# An antibody Fv against mRNA interferase

The starting design is an antibody Fv with no reliably predicted position on its target, an mRNA interferase. All structures and binding changes described here come from a computational model, and none is measured.

Target sequence: MVKEITRGDIFFADLSPVTGSEQGGVRPVLIIQNDAGNTFAPTTIIAAITAKKTKKALPTHVAIKKEDAGVGSDSVILCEQVRTIDKVRLREKTGHLSPDIMKKVNLAIKKSLSI

Starting design: VH: EVQLVESGGGLVQPGGSLRLSCAASGFNFQYFRMNWVRQAPGKGLEWVGEIKSKNDGGTTHYAESVKGRFTISRDDSKNSLYLQMNSLKTEDTAVYYCARYQFILTPNDRFVPALDPWGQGTTVTVSS VL: DIVMTQTPLSLSVTPGQPASISCKSSQSLLHSDGKTYFNWVLQKPGQSPQRLIYEDSDRASGVPDRFSGSGSGTDFTLKISRVEAEDVGVYYCMQSLSLPTFGQGTKLEIK

Computed backbone of the complex, before any changes:
Amino acid sequence: MVKEITRGDIFFADLSPVTGSEQGGVRPVLIIQNDAGNTFAPTTIIAAITAKKTKKALPTHVAIKKEDAGVGSDSVILCEQVRTIDKVRLREKTGHLSPDIMKKVNLAIKKSLSI
Amino acid sequence: EVQLVESGGGLVQPGGSLRLSCAASGFNFQYFRMNWVRQAPGKGLEWVGEIKSKNDGGTTHYAESVKGRFTISRDDSKNSLYLQMNSLKTEDTAVYYCARYQFILTPNDRFVPALDPWGQGTTVTVSS
Amino acid sequence: DIVMTQTPLSLSVTPGQPASISCKSSQSLLHSDGKTYFNWVLQKPGQSPQRLIYEDSDRASGVPDRFSGSGSGTDFTLKISRVEAEDVGVYYCMQSLSLPTFGQGTKLEIK
């Protein structure tokens, strides 16, 4: 059965294999694809989420509190780590972000893609 | 602010029935697998069973000691978890806790299942 | 069911001294995803249980750095480098690789 996917959802997904500084392994991801695509395509578009501390925040990073994403830790959405994945990579849904947080995500994606 | 509050415990005779409730607040209850864990007087913790989120199929699993007698259910619209206990035995006497099964992304980017938070518990006594 | 066996079941420690608690599982807790599905849980007197260590080594938020965990797929150890009065309670090991099970508990007391 195909999982129901909505923009702003947080899922755990298997992002392996990866190369270099890409975020890999099984981790939470944010669904950023529009919902027409989420309904009708076999793929979706995600941004990676990390709890790793960094020395310098990028304008493409969006901070979220542990309760916002349902992942148990304060985290950062890495809007420079955008990836198309097959829906079969998605595991459990853990949350859904508020419209206010998604506004920040939209701005970070625009910066990441120069649009 | 995240809270789980159990209720419905009490004294019941062997063979009787009791329904426990767990009220959740401060988090999006519908996305989380929920558990019941019990602790007999002076004893350790014993897992009773789980119910998965609706998005993950809503299925239940039980410890062998309660299978066929206990039923776990949830009502996401009321942020509530339930334990229906039938055919109670004296060995079911315990404090019953509800606990949230949470996938935690650690600072080392490992994901780990854990039970957190736990409620305060409700006491069930099964005796003649 | 995976059996979790703790030793010792009771421990009495002078404040400031180290403490060590062992847990053995009846089978490896290492999953094919490369993760070890093991936790340490503390129940302080009169309180509900609370998490201490995710997997075998990561500490939960707010847990002092005097607590540390180590272990392999079947053998796990919780250490407290300097026991304090607030550390009293019953420590449980727990696995979540399959249907969750707990060790018998180790009661930590202050001499």

HC and LC mark the binder's heavy and light chains, each numbered sequentially rather than by an antibody convention. Every candidate is built on the current lead, the best design so far, and compared with it.

## HC F32Y

HC F32Y adds a hydroxyl to a CDR-H1 ring whose contacts are unknown. The mutant's predicted binding is diminished, and the starting design stays. This candidate also lacks a dependable pose, so no contact explains the loss.

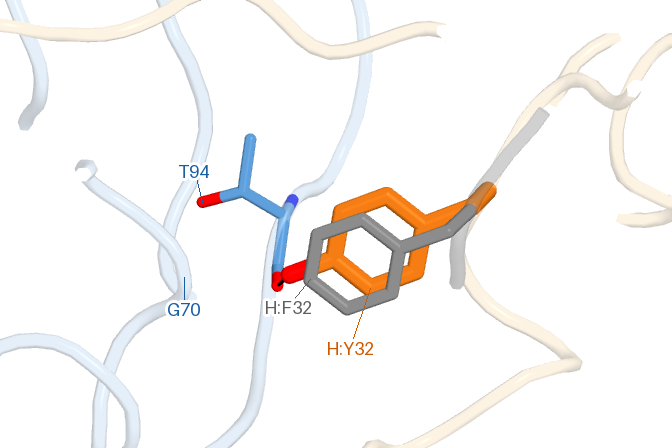
HC F32Y with target G70 and T94, showing the old side chain in gray, the new one in orange and target residues in blue. The close-ups each come from a single predicted structure, whose polar contacts are dashed; some don't hold up in repeat predictions, and the text doesn't count them.

## HC D56H and HC D109V

These substitutions remove acidic groups from CDR-H2 and CDR-H3, neither with an identifiable partner. Scoring suggests poorer binding, and both are dropped. Placement remains uncertain, and the two effects cannot be separated.

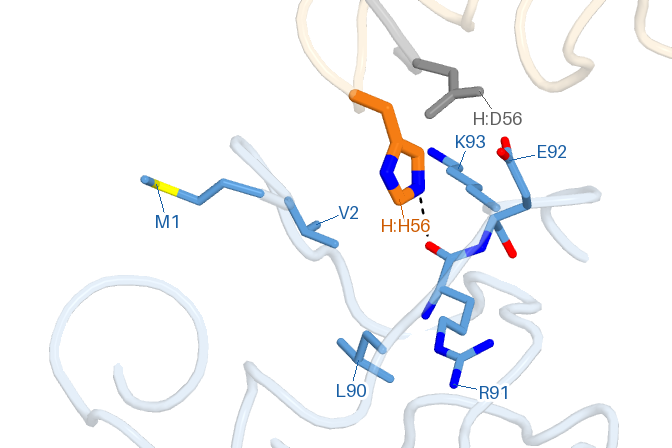
HC D56H with target M1, V2 and L90 through K93.

## HC F111I

HC F111I exchanges a CDR-H3 aromatic ring, its contacts undefined, for a smaller branched side chain. The modeled complex suggests much tighter binding, and this candidate becomes the current lead.

The Fv now has a well-defined pose, with HC I111 against target F12, V26 and R27. Isoleucine probably fits a space that accommodates phenylalanine poorly, while still covering nonpolar surface.

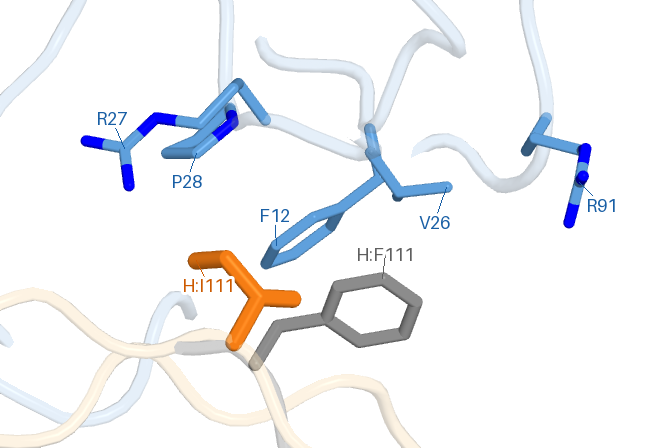
HC F111I with target F12, V26, R27, P28 and R91.

## HC P107E

HC P107, in CDR-H3, grazes target A51 and S73. Glutamate here leaves predicted binding essentially where it was and is not kept. HC E107 forms a hydrogen bond to target S73 through its backbone, which makes no direct use of the new charge.

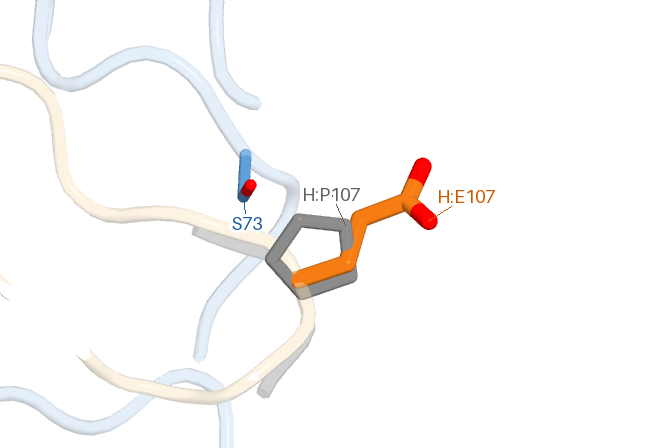
HC P107E with target S73.

## LC K35F

Consider LC K35F, which replaces a CDR-L1 lysine in marginal contact with target V26. Predicted affinity is neither clearly raised nor lowered, so lysine stays.

The ring rests on target V26. Elsewhere, HC F32 meets target G70, and HC D109 adds contacts with target R27 and K52. These additions bring no evident net benefit.

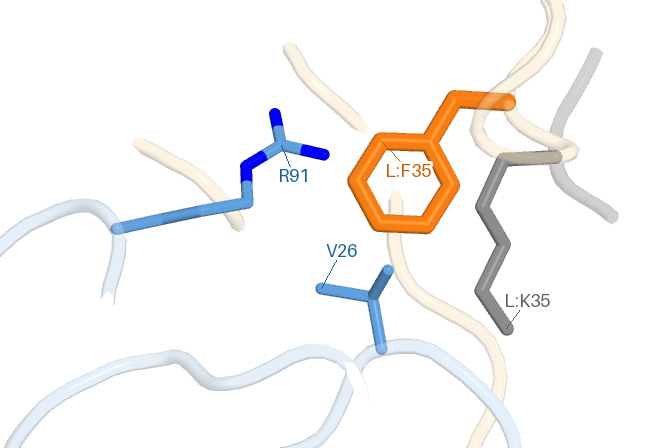
LC K35F with target V26 and R91.

## HC D109W

HC D109, in CDR-H3, forms a salt bridge and a backbone hydrogen bond with target R27. It also lies against target T50, A51 and K52, hydrogen bonding to T50 and the A51 backbone. In the tryptophan mutant, predicted binding is greatly diminished, and the current lead stands.

The model can no longer place the Fv reliably. A bulky, neutral indole is probably unable to replace a small carboxylate in this polar network.

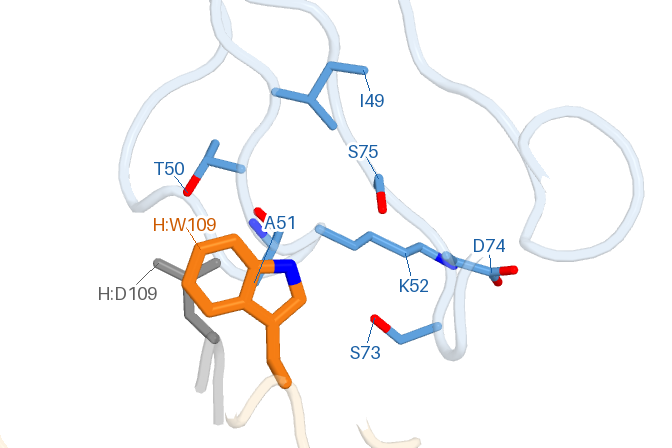
HC D109W with target I49 through K52 and S73 through S75.

## HC T106H

HC T106, also in CDR-H3, only brushes target A51 and S73. Scoring histidine here suggests about the same binding, so threonine is retained. Histidine touches those residues just as lightly, which implies that this side chain contributes little.

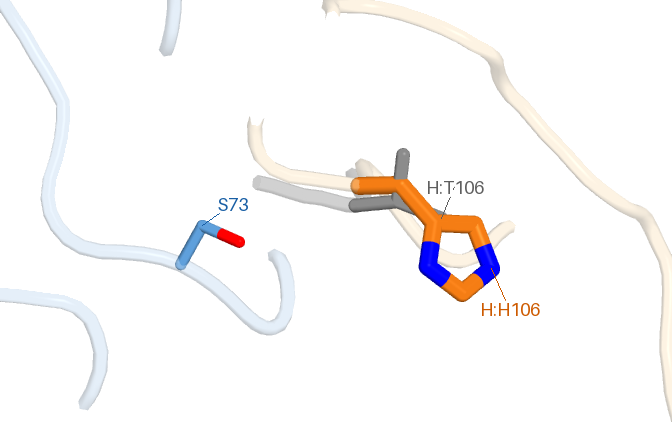
HC T106H with target S73.

## LC D33G

LC D33G removes a CDR-L1 side chain that lies against target V26 and forms a salt bridge with target R91. The modeled complex suggests no appreciable change in binding, and the substitution is not adopted.

Glycine merely skims target S16 and G25, while HC L105 gains contact with target T50. The lost salt bridge may be worth little, since pairing charges also costs them favorable interactions with water.

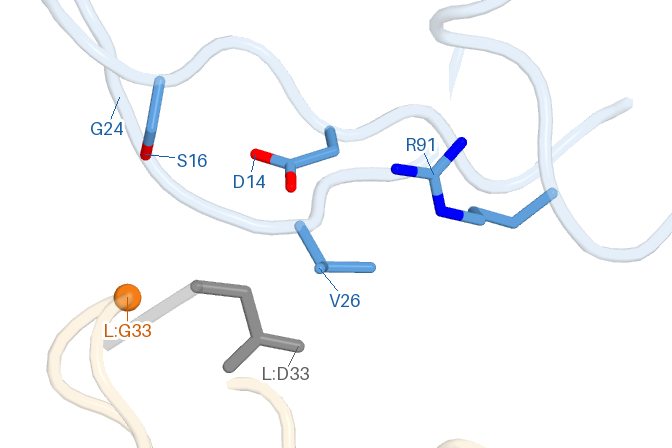
LC D33G with target D14, S16, G24, V26 and R91.

## HC L105S

HC L105, in CDR-H3, nestles against target A51 and V71, and its backbone hydrogen bonds to target V71 and S73. Substituting serine pushes predicted binding downward, so leucine stays.

Serine keeps the bonds to target S73 but loses the packing and the bond to V71. Leucine's nonpolar bulk probably both covers this patch and holds the loop backbone in register.

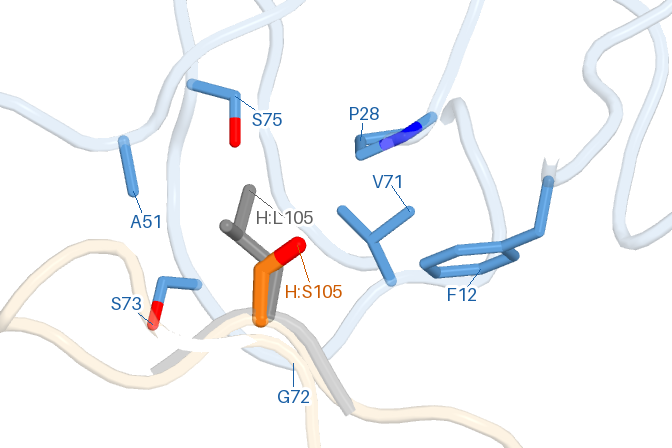
HC L105S with target P28, A51, V71 and S73.

## HC F103L

Consider HC F103L, at a CDR-H3 position whose ring contacts target F12 and V26. Predicted affinity is raised, and this candidate becomes the current lead.

Leucine retains only the contact with target F12. Elsewhere, HC R100 gains a salt bridge with target E67, framework residue HC V2 meets that same glutamate, and HC F32 reaches target G70, although HC D56 loses its salt bridge with target K3. The smaller side chain may let the Fv settle more favorably as a whole.

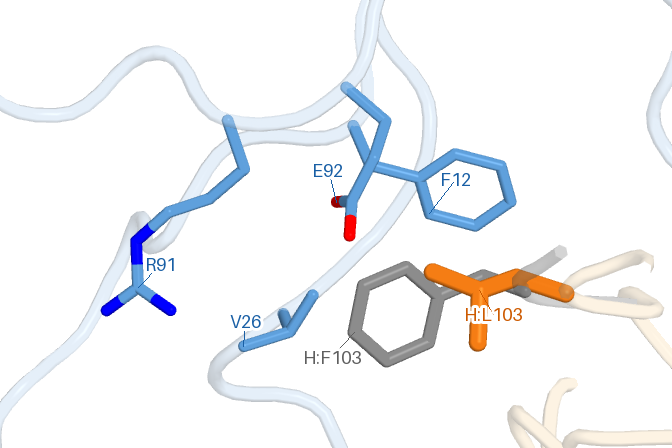
HC F103L with target F12, V26, R91 and E92.

## HC K54F and HC L105I

HC K54, in CDR-H2, has no persistent target contact, whereas HC L105 now lies against target P28, T50, A51 and V71. The double mutant's predicted binding is diminished, and neither substitution is kept.

HC F54 finds no partner, and HC I105 preserves leucine's contacts, but the salt bridge from HC R100 to target E67 disappears. That loss may matter, though either substitution could be responsible.

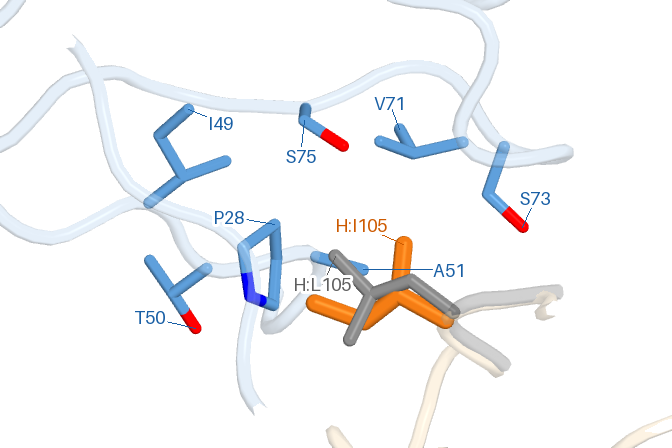
HC L105I with target P28, T50, A51, V71 and S73.

## HC D109I

In the current lead, HC D109 pairs with target R27 and hydrogen bonds to target T50 and the backbone of A51 and K52. Scoring isoleucine here suggests poorer binding, so aspartate remains.

HC I109 touches target R27 and bonds to it through its own backbone, but the salt bridge and the other hydrogen bonds are gone. As with tryptophan, a hydrophobic side chain seems a poor substitute for the carboxylate.

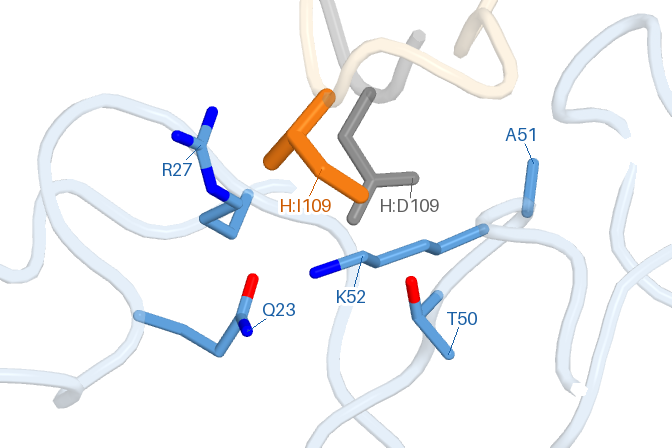
HC D109I with target Q23, R27, T50, A51 and K52.

## HC P107E alongside HC L103

HC P107E returns in a design whose proline lightly touches target A51, K52 and S73. The modeled complex suggests essentially unchanged binding, and proline stays. This time glutamate forms a salt bridge with target K53, whose benefit may be offset by desolvation or by the loss of proline's rigidity.

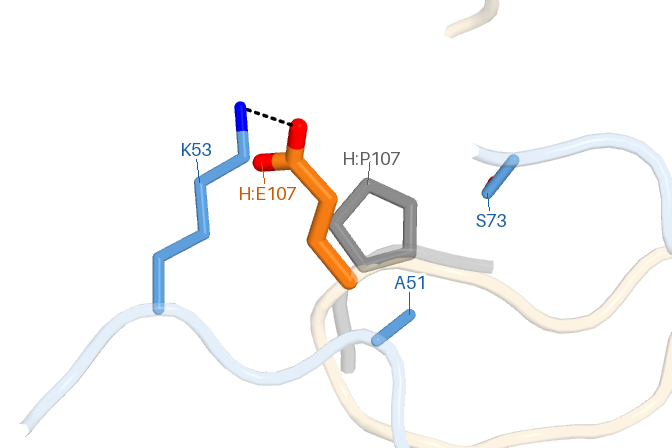
HC P107E with target A51, K53 and S73.

## HC N55D

HC N55, in CDR-H2, has only glancing contact with target K3 and K93. Aspartate moves predicted binding in neither direction to any clear degree and is not carried forward. Despite its complementary charge, it forms no salt bridge with either lysine, so proximity alone appears insufficient.

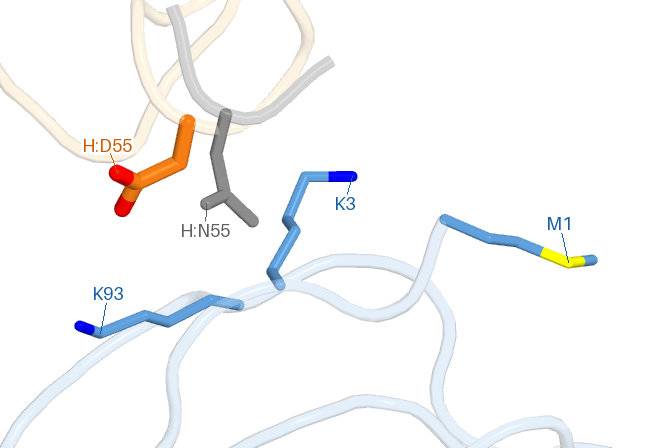
HC N55D with target M1, K3 and K93.

## LC K35I and LC P100I

Consider LC K35I together with LC P100I. The lysine scarcely reaches target V26, and the CDR-L3 proline has no stable target contact. Predicted affinity is raised, and both substitutions enter the current lead.

LC I35 sits against target V26, while LC I100 remains without a partner. LC D33 gains a salt bridge and LC Y37 a hydrogen bond with target R91. HC D56 regains target K3 and sheds a close approach to the like-charged target E92. These wider adjustments may explain the gain, since LC F35 also covered V26 without benefit. Neither substitution can be credited alone.

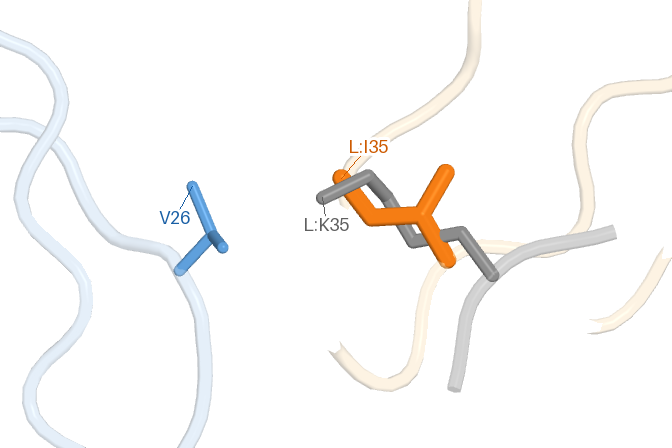
LC K35I with target V26.

## HC R100K and LC Y37E

HC R100, in CDR-H3, pairs with target E67, and LC Y37, in CDR-L1, hydrogen bonds to target R91. With lysine and glutamate in their respective places, predicted binding is diminished, and the current lead stands.

Neither new residue holds a target contact, and HC V2 also loses target E67. Both charges suit the former partners, so shorter reach or altered geometry is the likelier cause, although each substitution's share is unknown.

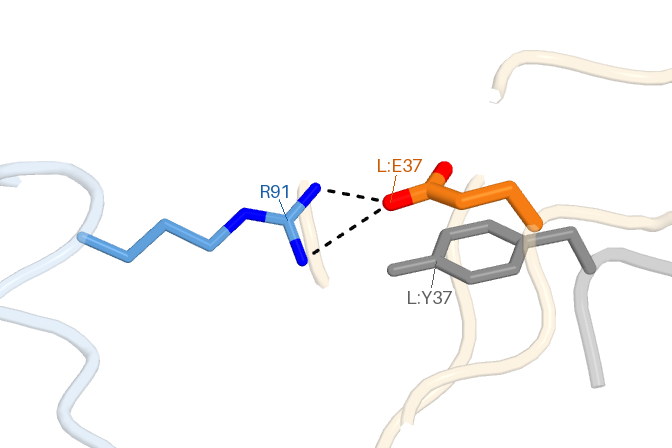
LC Y37E with target R91.

## HC F27Y

HC F27, in CDR-H1, just reaches target E67. Scoring tyrosine here suggests roughly unchanged binding, and phenylalanine is kept. HC Y27 has no lasting target contact, while HC F32 gains one with target T94. The substituted position appears peripheral.

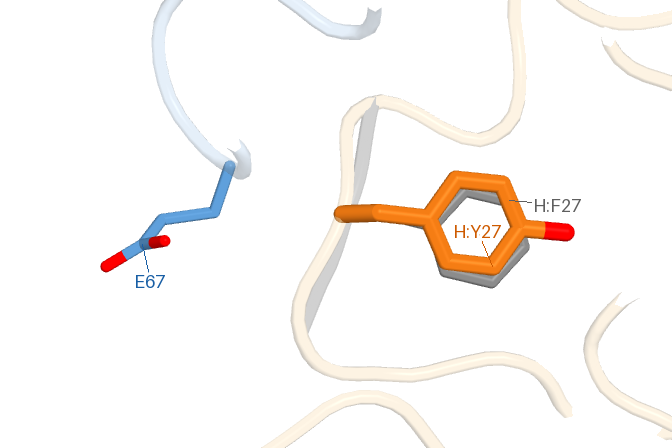
HC F27Y with target E67.

## The final design and what the target wants

The best design combines HC F111I, HC F103L, LC K35I and LC P100I. It has a confidently modeled interface and is predicted to bind far better than the start.

Final design: VH: EVQLVESGGGLVQPGGSLRLSCAASGFNFQYFRMNWVRQAPGKGLEWVGEIKSKNDGGTTHYAESVKGRFTISRDDSKNSLYLQMNSLKTEDTAVYYCARYQLILTPNDRIVPALDPWGQGTTVTVSS VL: DIVMTQTPLSLSVTPGQPASISCKSSQSLLHSDGITYFNWVLQKPGQSPQRLIYEDSDRASGVPDRFSGSGSGTDFTLKISRVEAEDVGVYYCMQSLSLITFGQGTKLEIK

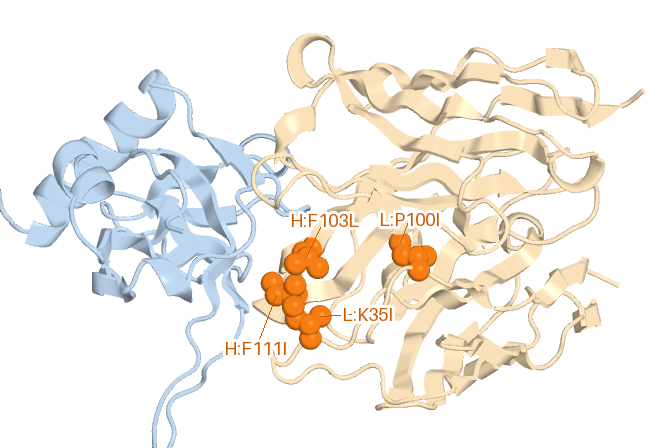
The final complex, with the target in pale blue, the binder in pale orange and side chains that differ from the start as orange spheres.

The predictions favor an interface built around CDR-H3, with medium-sized aliphatic side chains on the nonpolar patches. HC I111 and HC L103 both meet target F12, and each outperforms phenylalanine. HC L105 covers target P28, T50, A51 and V71 while its backbone bonds to V71 and S73. Beside these patches, the predictions favor aspartate at HC 109, engaging target R27, T50 and the adjoining backbone.

Paired substitutions give less direct support for arginine at HC 100 facing target E67, tyrosine at LC 37 facing target R91, and isoleucines at LC 35 and LC 100. The substitutions tried at HC 27, HC 55, HC 106, HC 107 and LC 33 make little predicted difference, even where a salt bridge comes or goes.

The changes to avoid, on these predictions, are phenylalanine at HC 103 or HC 111, a small polar residue at HC 105, and a hydrophobic replacement for HC D109, especially a bulky one.